# Refining a minibinder against a Thermaceae DUF5666 protein

The target is a DUF5666 domain-containing protein from Thermaceae.

Target sequence: MKRALALLLGLALGVAAPPAYYPNGIGYAWLYSSGEEQVFSRQQEGFLVLEHRYPKRPVVADLLRYTPDQGVYLEGLIIGKTVQRYTPALQLYPAPPLTVGTRWGGKSMLGGQTVALLGEVSRIEGVNVPAGRFNAYVLRTSTVTGDGGSVVVEIYYVPGVGIVRYATPDGGTIDLVKVTVPK

Starting binder: MLTKEQKAFSELASLVRADSYAGLGLLDKDPEFRKRVKRAFKKFRKESKDEELIKFFEKYLGEYL

Backbone model:
Amino acid sequence: MKRALALLLGLALGVAAPPAYYPNGIGYAWLYSSGEEQVFSRQQEGFLVLEHRYPKRPVVADLLRYTPDQGVYLEGLIIGKTVQRYTPALQLYPAPPLTVGTRWGGKSMLGGQTVALLGEVSRIEGVNVPAGRFNAYVLRTSTVTGDGGSVVVEIYYVPGVGIVRYATPDGGTIDLVKVTVPK
Amino acid sequence: MLTKEQKAFSELASLVRADSYAGLGLLDKDPEFRKRVKRAFKKFRKESKDEELIKFFEKYLGEYL
């Protein structure tokens, strides 16, 4: 019954299979309320390129490696024509499935800069955003760099959809406006 | 072995990525972050002869330079 309904919807939309837990197809795009659009635009050196597009700014991109059973890894950063690698690759997301209490992270180097990431699945929470209504895993993440920078963000993650909300400690949110699924 | 330019680039690139991450607006919201970025850019500009990269960062940082 559910499979048949999904097939009918897939045929109407030209999509026959459910999306991956961490969607990564070239052509996926996420538009956020900040005006940012994140796009899987191409492969480069065997990694997926996730572009961070803002109006009137040059593009900054991540090199990502998706694994079926070990999660998502940040392999590098693209600025202009320059690629810098994280050594070792930094784990951004843990192996699926997400479970409240799961923790991940690691330490790496980006050029001469140390980077440490810690992540934890803290809870499940229902949210309403312009893109829809979702039950999301809330991923508390912190990243510390050797230059003294620290970034703490709660990421609201929906398997098969992606990030539907970013929340900062000051109470600000950035919400998913639209997801574009490749054909 | 990293050159002075490569070290300065790495520091600046790390800060730019932090600002670009999900529209956090660190350049807009955090005066200390702005100071760090400005210092990192001045260091990179002093060490670099790569005009395309310099222009990239000038365009990215725009109103904060």

All structures and binding outcomes here are computed predictions, not measurements.

## Round 1

Do S10T, R17S, F56Y and Y60Q make the association less stable? In the starting binder, S10 hydrogen-bonds to target Q84, R17 forms a salt bridge with target D62, and F56 and Y60 lie against target P58 and V60.

Prediction: Yes, much less stable, so the starting design remains the current lead. Y56 adds a hydrogen bond to the target's V59 backbone, but the Q84 bond, the D62 bridge and position 60's contact with P58 disappear. These losses may outweigh the gain.

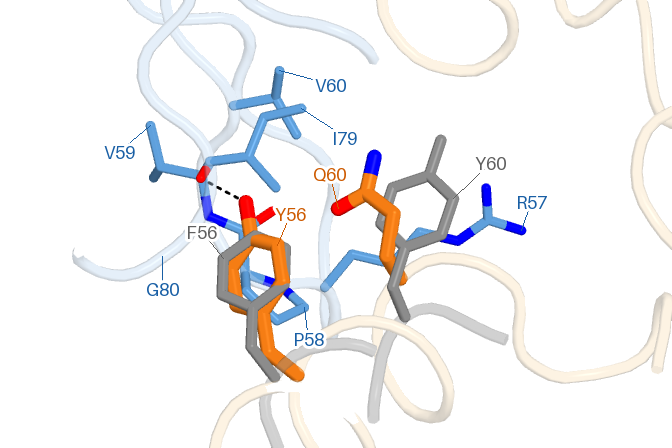
F56Y and Y60Q near target R57, P58 and V59, with old side chains gray, new ones orange and target residues blue. The close-ups each come from a single predicted structure, whose polar contacts are dashed; only those that persist from model to model count as bonds in the text.

## Round 2

With D19E, S20R, R36Q and Y60R, is the binder expected to hold more tightly than the current lead? D19 and R36 form salt bridges with target R57 and D147, while S20 and Y60 touch target V60.

Prediction: No, far less tightly. R20 reaches target H52, but both bridges vanish and the binder's R60 sits near the target's positive R57. Poorer charge pairing is a plausible cause.

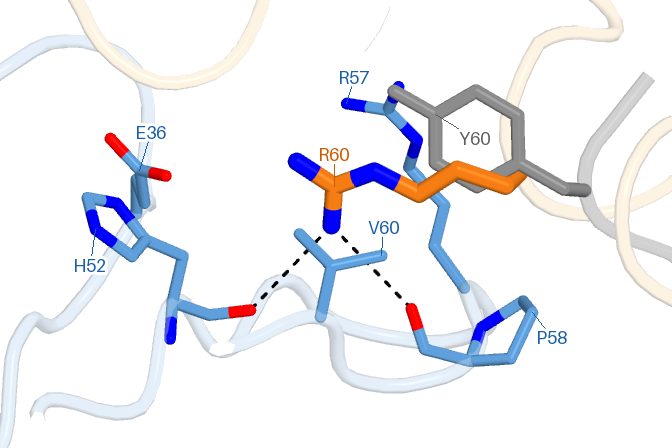
Y60R beside target H52, R57 and P58.

## Round 3

Do R17E, D19W, A22V and K59A affect binding? R17 and D19 pair with target D62 and R57, A22 touches target Y166, and K59 touches target P58.

Prediction: They don't appear to, and the lead stays. Both salt bridges go and E17 faces the like-charged D62, while E17 gains target L74 and V22 gains target V153. Added packing may offset the loss, or these bridges may matter little.

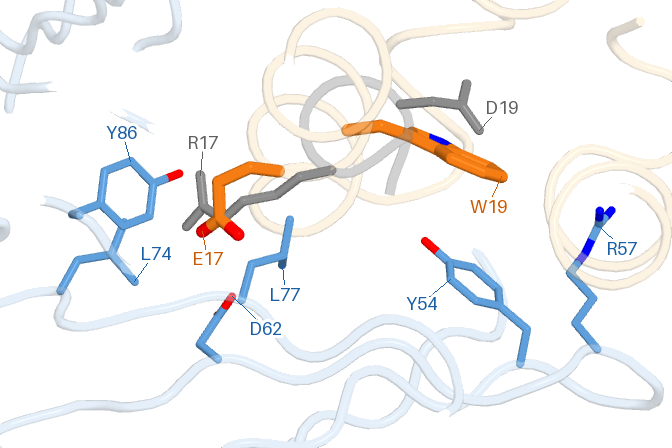
R17E and D19W near target Y54, R57, D62 and L74.

## Round 4

Do A18W, S20W, G23W and R36N tighten or loosen the complex? A18 grazes target V151, S20 touches target V60, G23's backbone bonds to target Y54, and R36 pairs with target D147.

Prediction: They loosen it greatly. W18 and W20 spread across more of the target, but the Y54 bond goes and N36 makes no lasting contact. The bulky rings may be hard to accommodate, and losing the arginine may also cost.

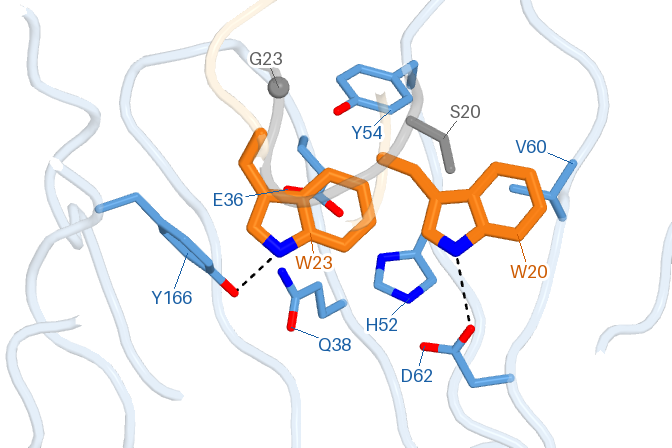
S20W and G23W near target H52, Y54, V60 and D62.

## Round 5

Would S10K and L15M disrupt binding? S10 bonds to target Q84 and touches target G111, while L15 skims target D147.

Prediction: Yes, severely. K10 touches both partners without the hydrogen bond, M15 stays marginal, and the bridge from binder R36 to D147 is lost. Lysine may be too long for this spot, though neither swap is tested alone.

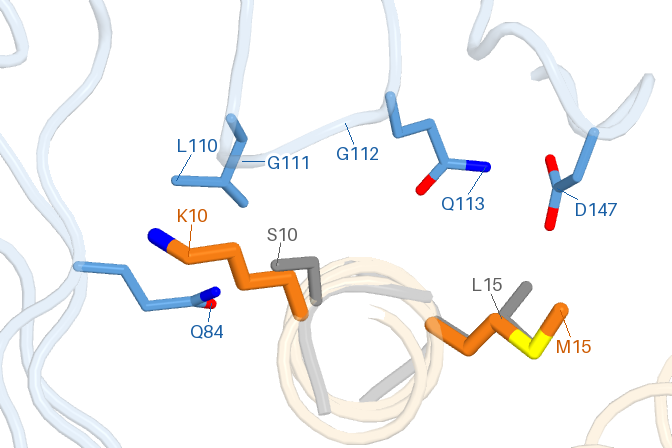
S10K and L15M near target Q84, G111 and D147.

## Round 6

How do E11A and K59L influence the bound state? E11 touches target Q113 and lies near the like-charged target D147, while K59 rests on target P58.

Prediction: It is essentially unaltered, and the lead stays. A11 largely withdraws from the target and L59 keeps the P58 contact, suggesting that neither original charge is essential.

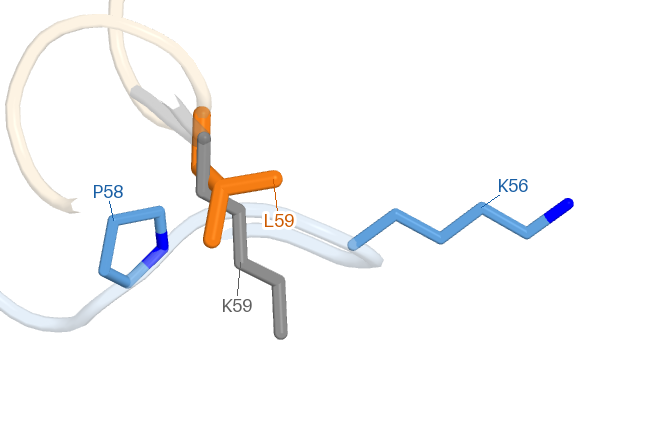
K59L beside target K56 and P58.

## Round 7

Is the association less stable with E11Q and Y60G? E11 touches target Q113, and Y60, in the third helix, covers target R57, P58 and V60 and hydrogen-bonds to R57.

Prediction: Yes, less stable. Q11 touches target D147, while G60 hardly reaches the target. Since position 11 tolerates alanine, the missing aromatic ring is the likelier cause.

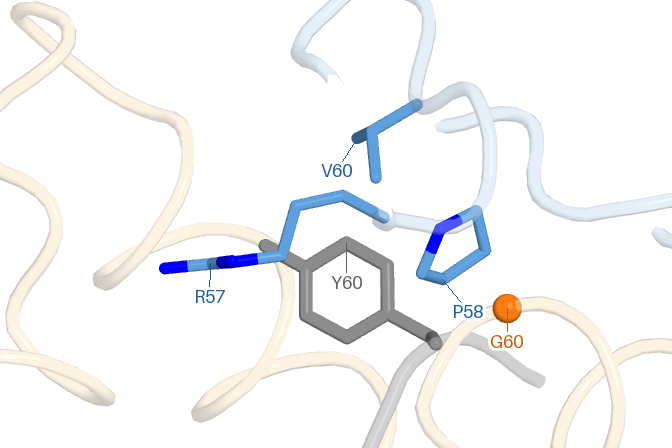
Y60G beside target R57, P58 and V60.

## Round 8

Is the S20D, Y21P variant predicted to bind more tightly than the current lead? S20 ends the first helix against target V60, and Y21, in the following loop, only brushes target residues including V153 and Y166.

Prediction: Yes, more tightly, and it becomes the current lead. D20 hydrogen-bonds to target H52, despite the acidic target E36 and D62 nearby, and P21 settles against Y166. Proline may stiffen the turn in a useful shape, but the swaps' effects cannot be separated.

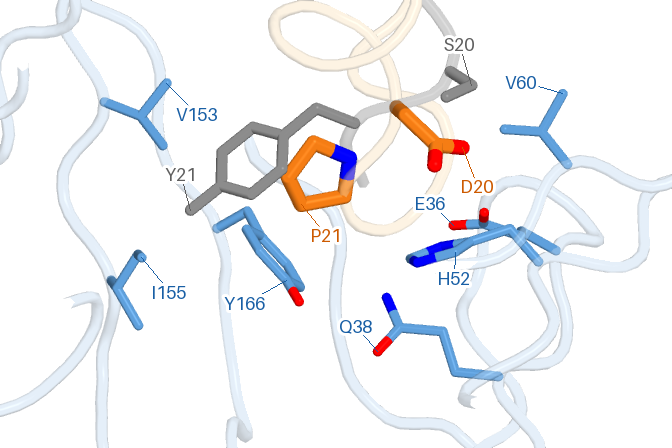
S20D and Y21P near target E36, H52 and Y166.

## Round 9

Is binding affected by S10A, D20A, A22G and K59D? S10 bonds to target Q84, L110 and G111, and D20 to target H52. A22 touches target Y32 and Y166, with backbone bonds to target S34 and E36, while K59 touches target P58.

Prediction: It seems so: binding improves, and this variant takes the lead. A10 nestles against L110 and G111, A20 touches H52, G22 keeps the backbone bonds, and D59 still meets P58. Removing an acid from beside target E36 and D62 probably helps, and glycine may ease the turn.

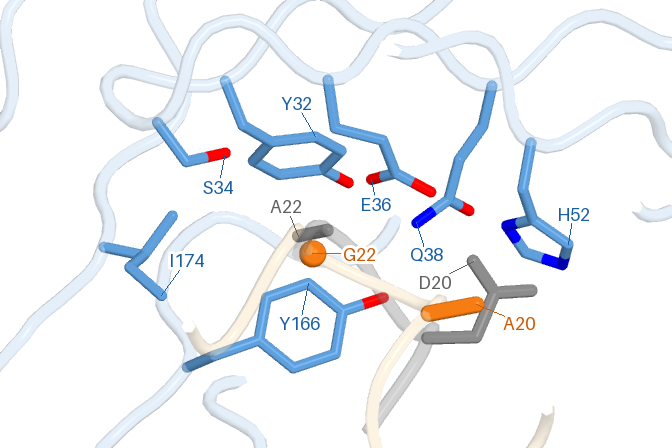
A22G and D20A near target S34, E36 and H52.

## Round 10

Do L15V, A20G, P21M and G22Q make the complex tighter or looser? L15 touches target T145 and D147, A20 and P21 meet target H52, and G22's backbone bonds to target S34 and E36.

Prediction: Much looser. Q22 reaches target V153 and Y166 but loses those backbone bonds, G20 pulls away from H52, and V15 loses T145. The turn may depend on its proline and glycine.

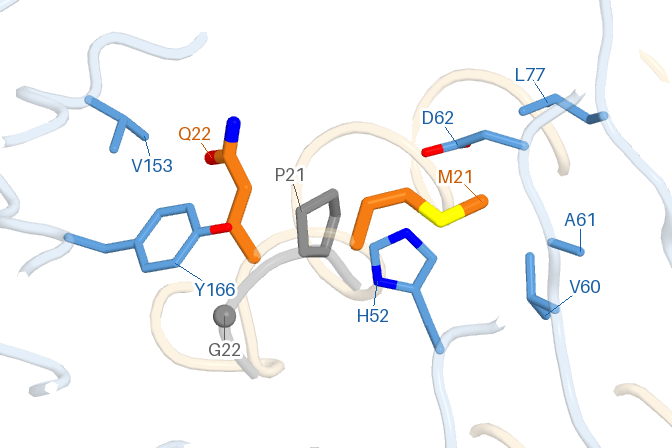
G22Q and P21M near target H52, V153 and Y166.

## Round 11

Would A18E and F56S interfere with binding? A18 sits against target V151, and F56 spans target P58, V59, V60, I79 and G80.

Prediction: Yes, binding is badly disrupted. E18 bonds to target T143, but S56 retains only P58. Uncovering this hydrophobic patch is probably costly, as may be placing a charge against V151.

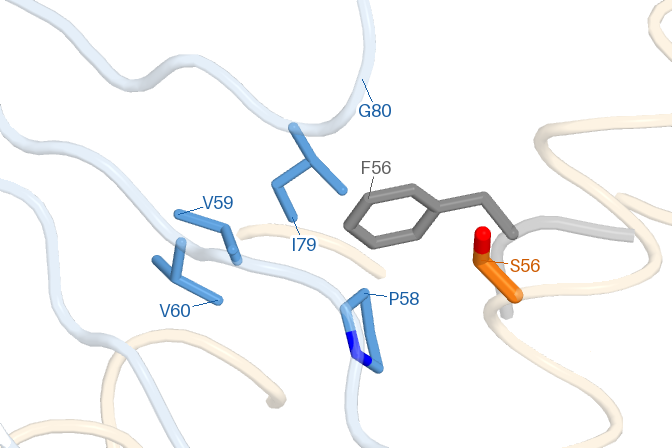
F56S beside target P58, V59, V60 and I79.

## Round 12

What impact do A13G, G22D, K29R and F56Y have on the bound state? A13 skims target L77 and I79, and G22 bonds to target S34 and E36. K29 engages target T168 and D170, and F56 covers the hydrophobic patch.

Prediction: It is strongly destabilised. R29 keeps lysine's polar links, and Y56 trades target V60 for a bond to the target's V59 backbone. D22 loses the backbone bonds and brings an acid near E36, a likely liability, while G13 may weaken the helix.

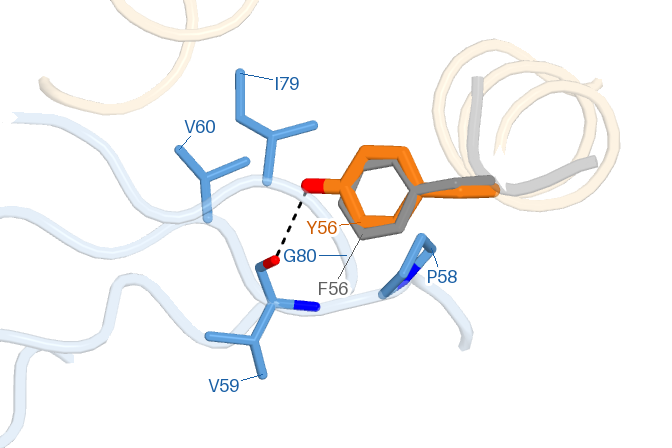
F56Y beside target V59, V60 and I79.

## Round 13

Do E11V, S14I, R17W and D59E reduce the stability of the association? E11 touches target G146 and D147, S14 bonds to G146's backbone, R17 pairs with target D62, and D59 touches target P58.

Prediction: Yes, it becomes less stable. I14 and W17 find hydrophobic partners, including target V115, but the G146 bond and D62 bridge go, and binder P21 leaves target H52. The larger side chains may shift the helix and its loop.

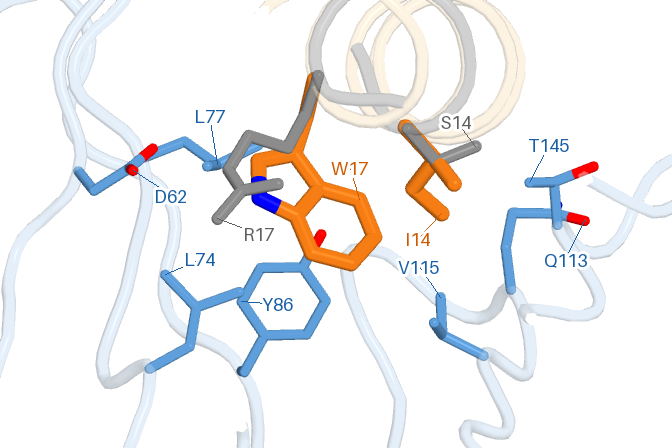
R17W and S14I near target D62, L74, L77 and V115.

## Round 14

Are K7N, L15I, L24I and D59E expected to give a tighter binder than the current lead? K7 has a backbone bond with target Q113, L15 touches target T145 and D147, and D59 touches target P58. L24 rests against target V153, Y166, T168 and I174.

Prediction: No, a far weaker one. I15 and E59 keep their partners, but N7 loses its bond and I24 ends up by target Y54 and R57. That move suggests the loop no longer sits in its hydrophobic site.

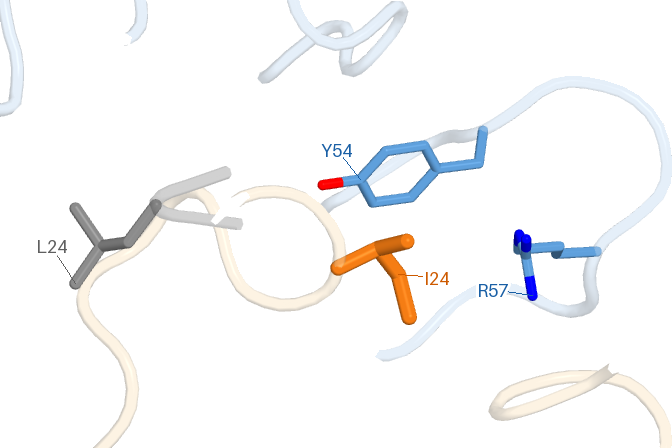
L24I near target Y54 and R57, with the old binder laid onto the new pose.

## Round 15

Do K7R, E11K, A20S and P21F alter binding? K7 bonds to target Q113, E11 touches target G146 and D147, A20 and P21 meet target H52, and P21 also touches target Y166.

Prediction: They seem to: binding weakens sharply. F21 reaches target V153 and I155, and S20 makes a backbone bond with target Y54, but both leave H52. R7 and K11 make only glancing contact, so the helix and turn may have shifted together.

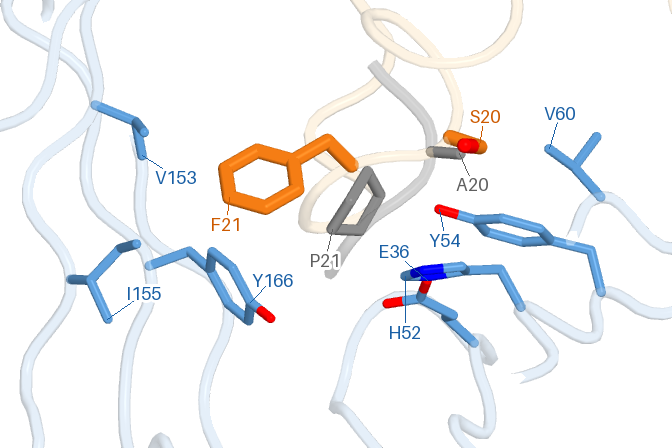
P21F and A20S near target H52, Y54, V153 and I155.

## Round 16

In the model, do E11D, R17E, A20T and F57W tighten or loosen the complex? E11 touches target G146 and D147, R17 pairs with target D62, A20 meets target H52, and F57 touches target I79.

Prediction: They loosen it considerably. D11 bonds to target Q113, and T20 and W57 keep their partners, but E17 faces the negative D62. Repulsion may contribute, although R17E is tolerated in round 3, so the contacts leave this drop partly unexplained.

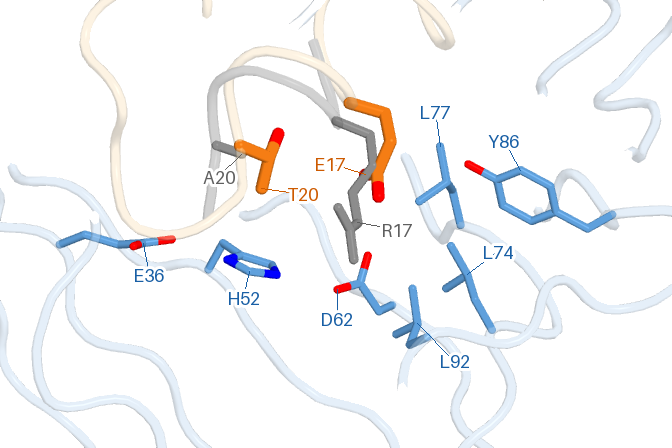
R17E and A20T near target H52, D62 and L77.

## Which design comes out ahead?

The round 9 design is the best overall, carrying S10A, S20A, Y21P, A22G and K59D relative to the start. It is predicted to bind far better than the starting design, with a confidently modelled interface.

Final binder: MLTKEQKAFAELASLVRADAPGGLGLLDKDPEFRKRVKRAFKKFRKESKDEELIKFFEDYLGEYL

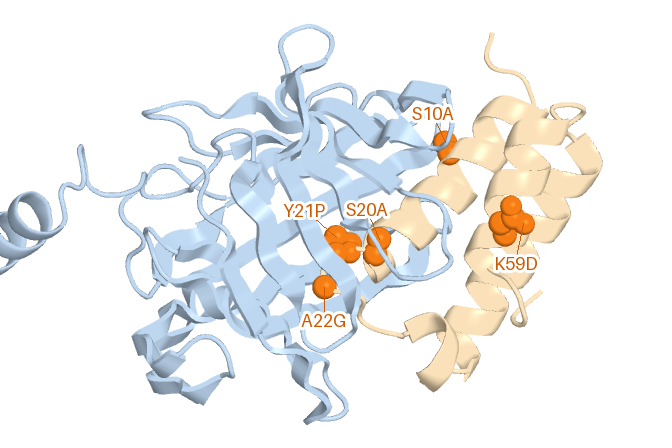
The final complex, with the target pale blue, the binder pale orange and side chains that differ from the start as orange spheres.

## What does this target want from a binder?

Swaps come in groups, so preferences at single positions are inferences. The predictions favor a compact turn: binder A20 against target H52, P21 against target H52 and Y166, and G22 bonding through its backbone to target S34 and E36. Binder L24 then meets the hydrophobic site around target V153 and I174.

They also favor aromatic cover from binder F56 and Y60 over target P58 and V60, and small side chains at binder positions 10, 14 and 18. Binder R17, K29 and R36 complement target D62, D170 and D147, although R17's bridge is not always needed. Binder positions 11 and 59 look comparatively forgiving.

The predictions argue against shrinking the binder's aromatics at 56 or 60, replacing its proline–glycine pair, or crowding its first helix and turn with bulky residues. Extra contacts gained through bulk repeatedly fail to improve predicted binding.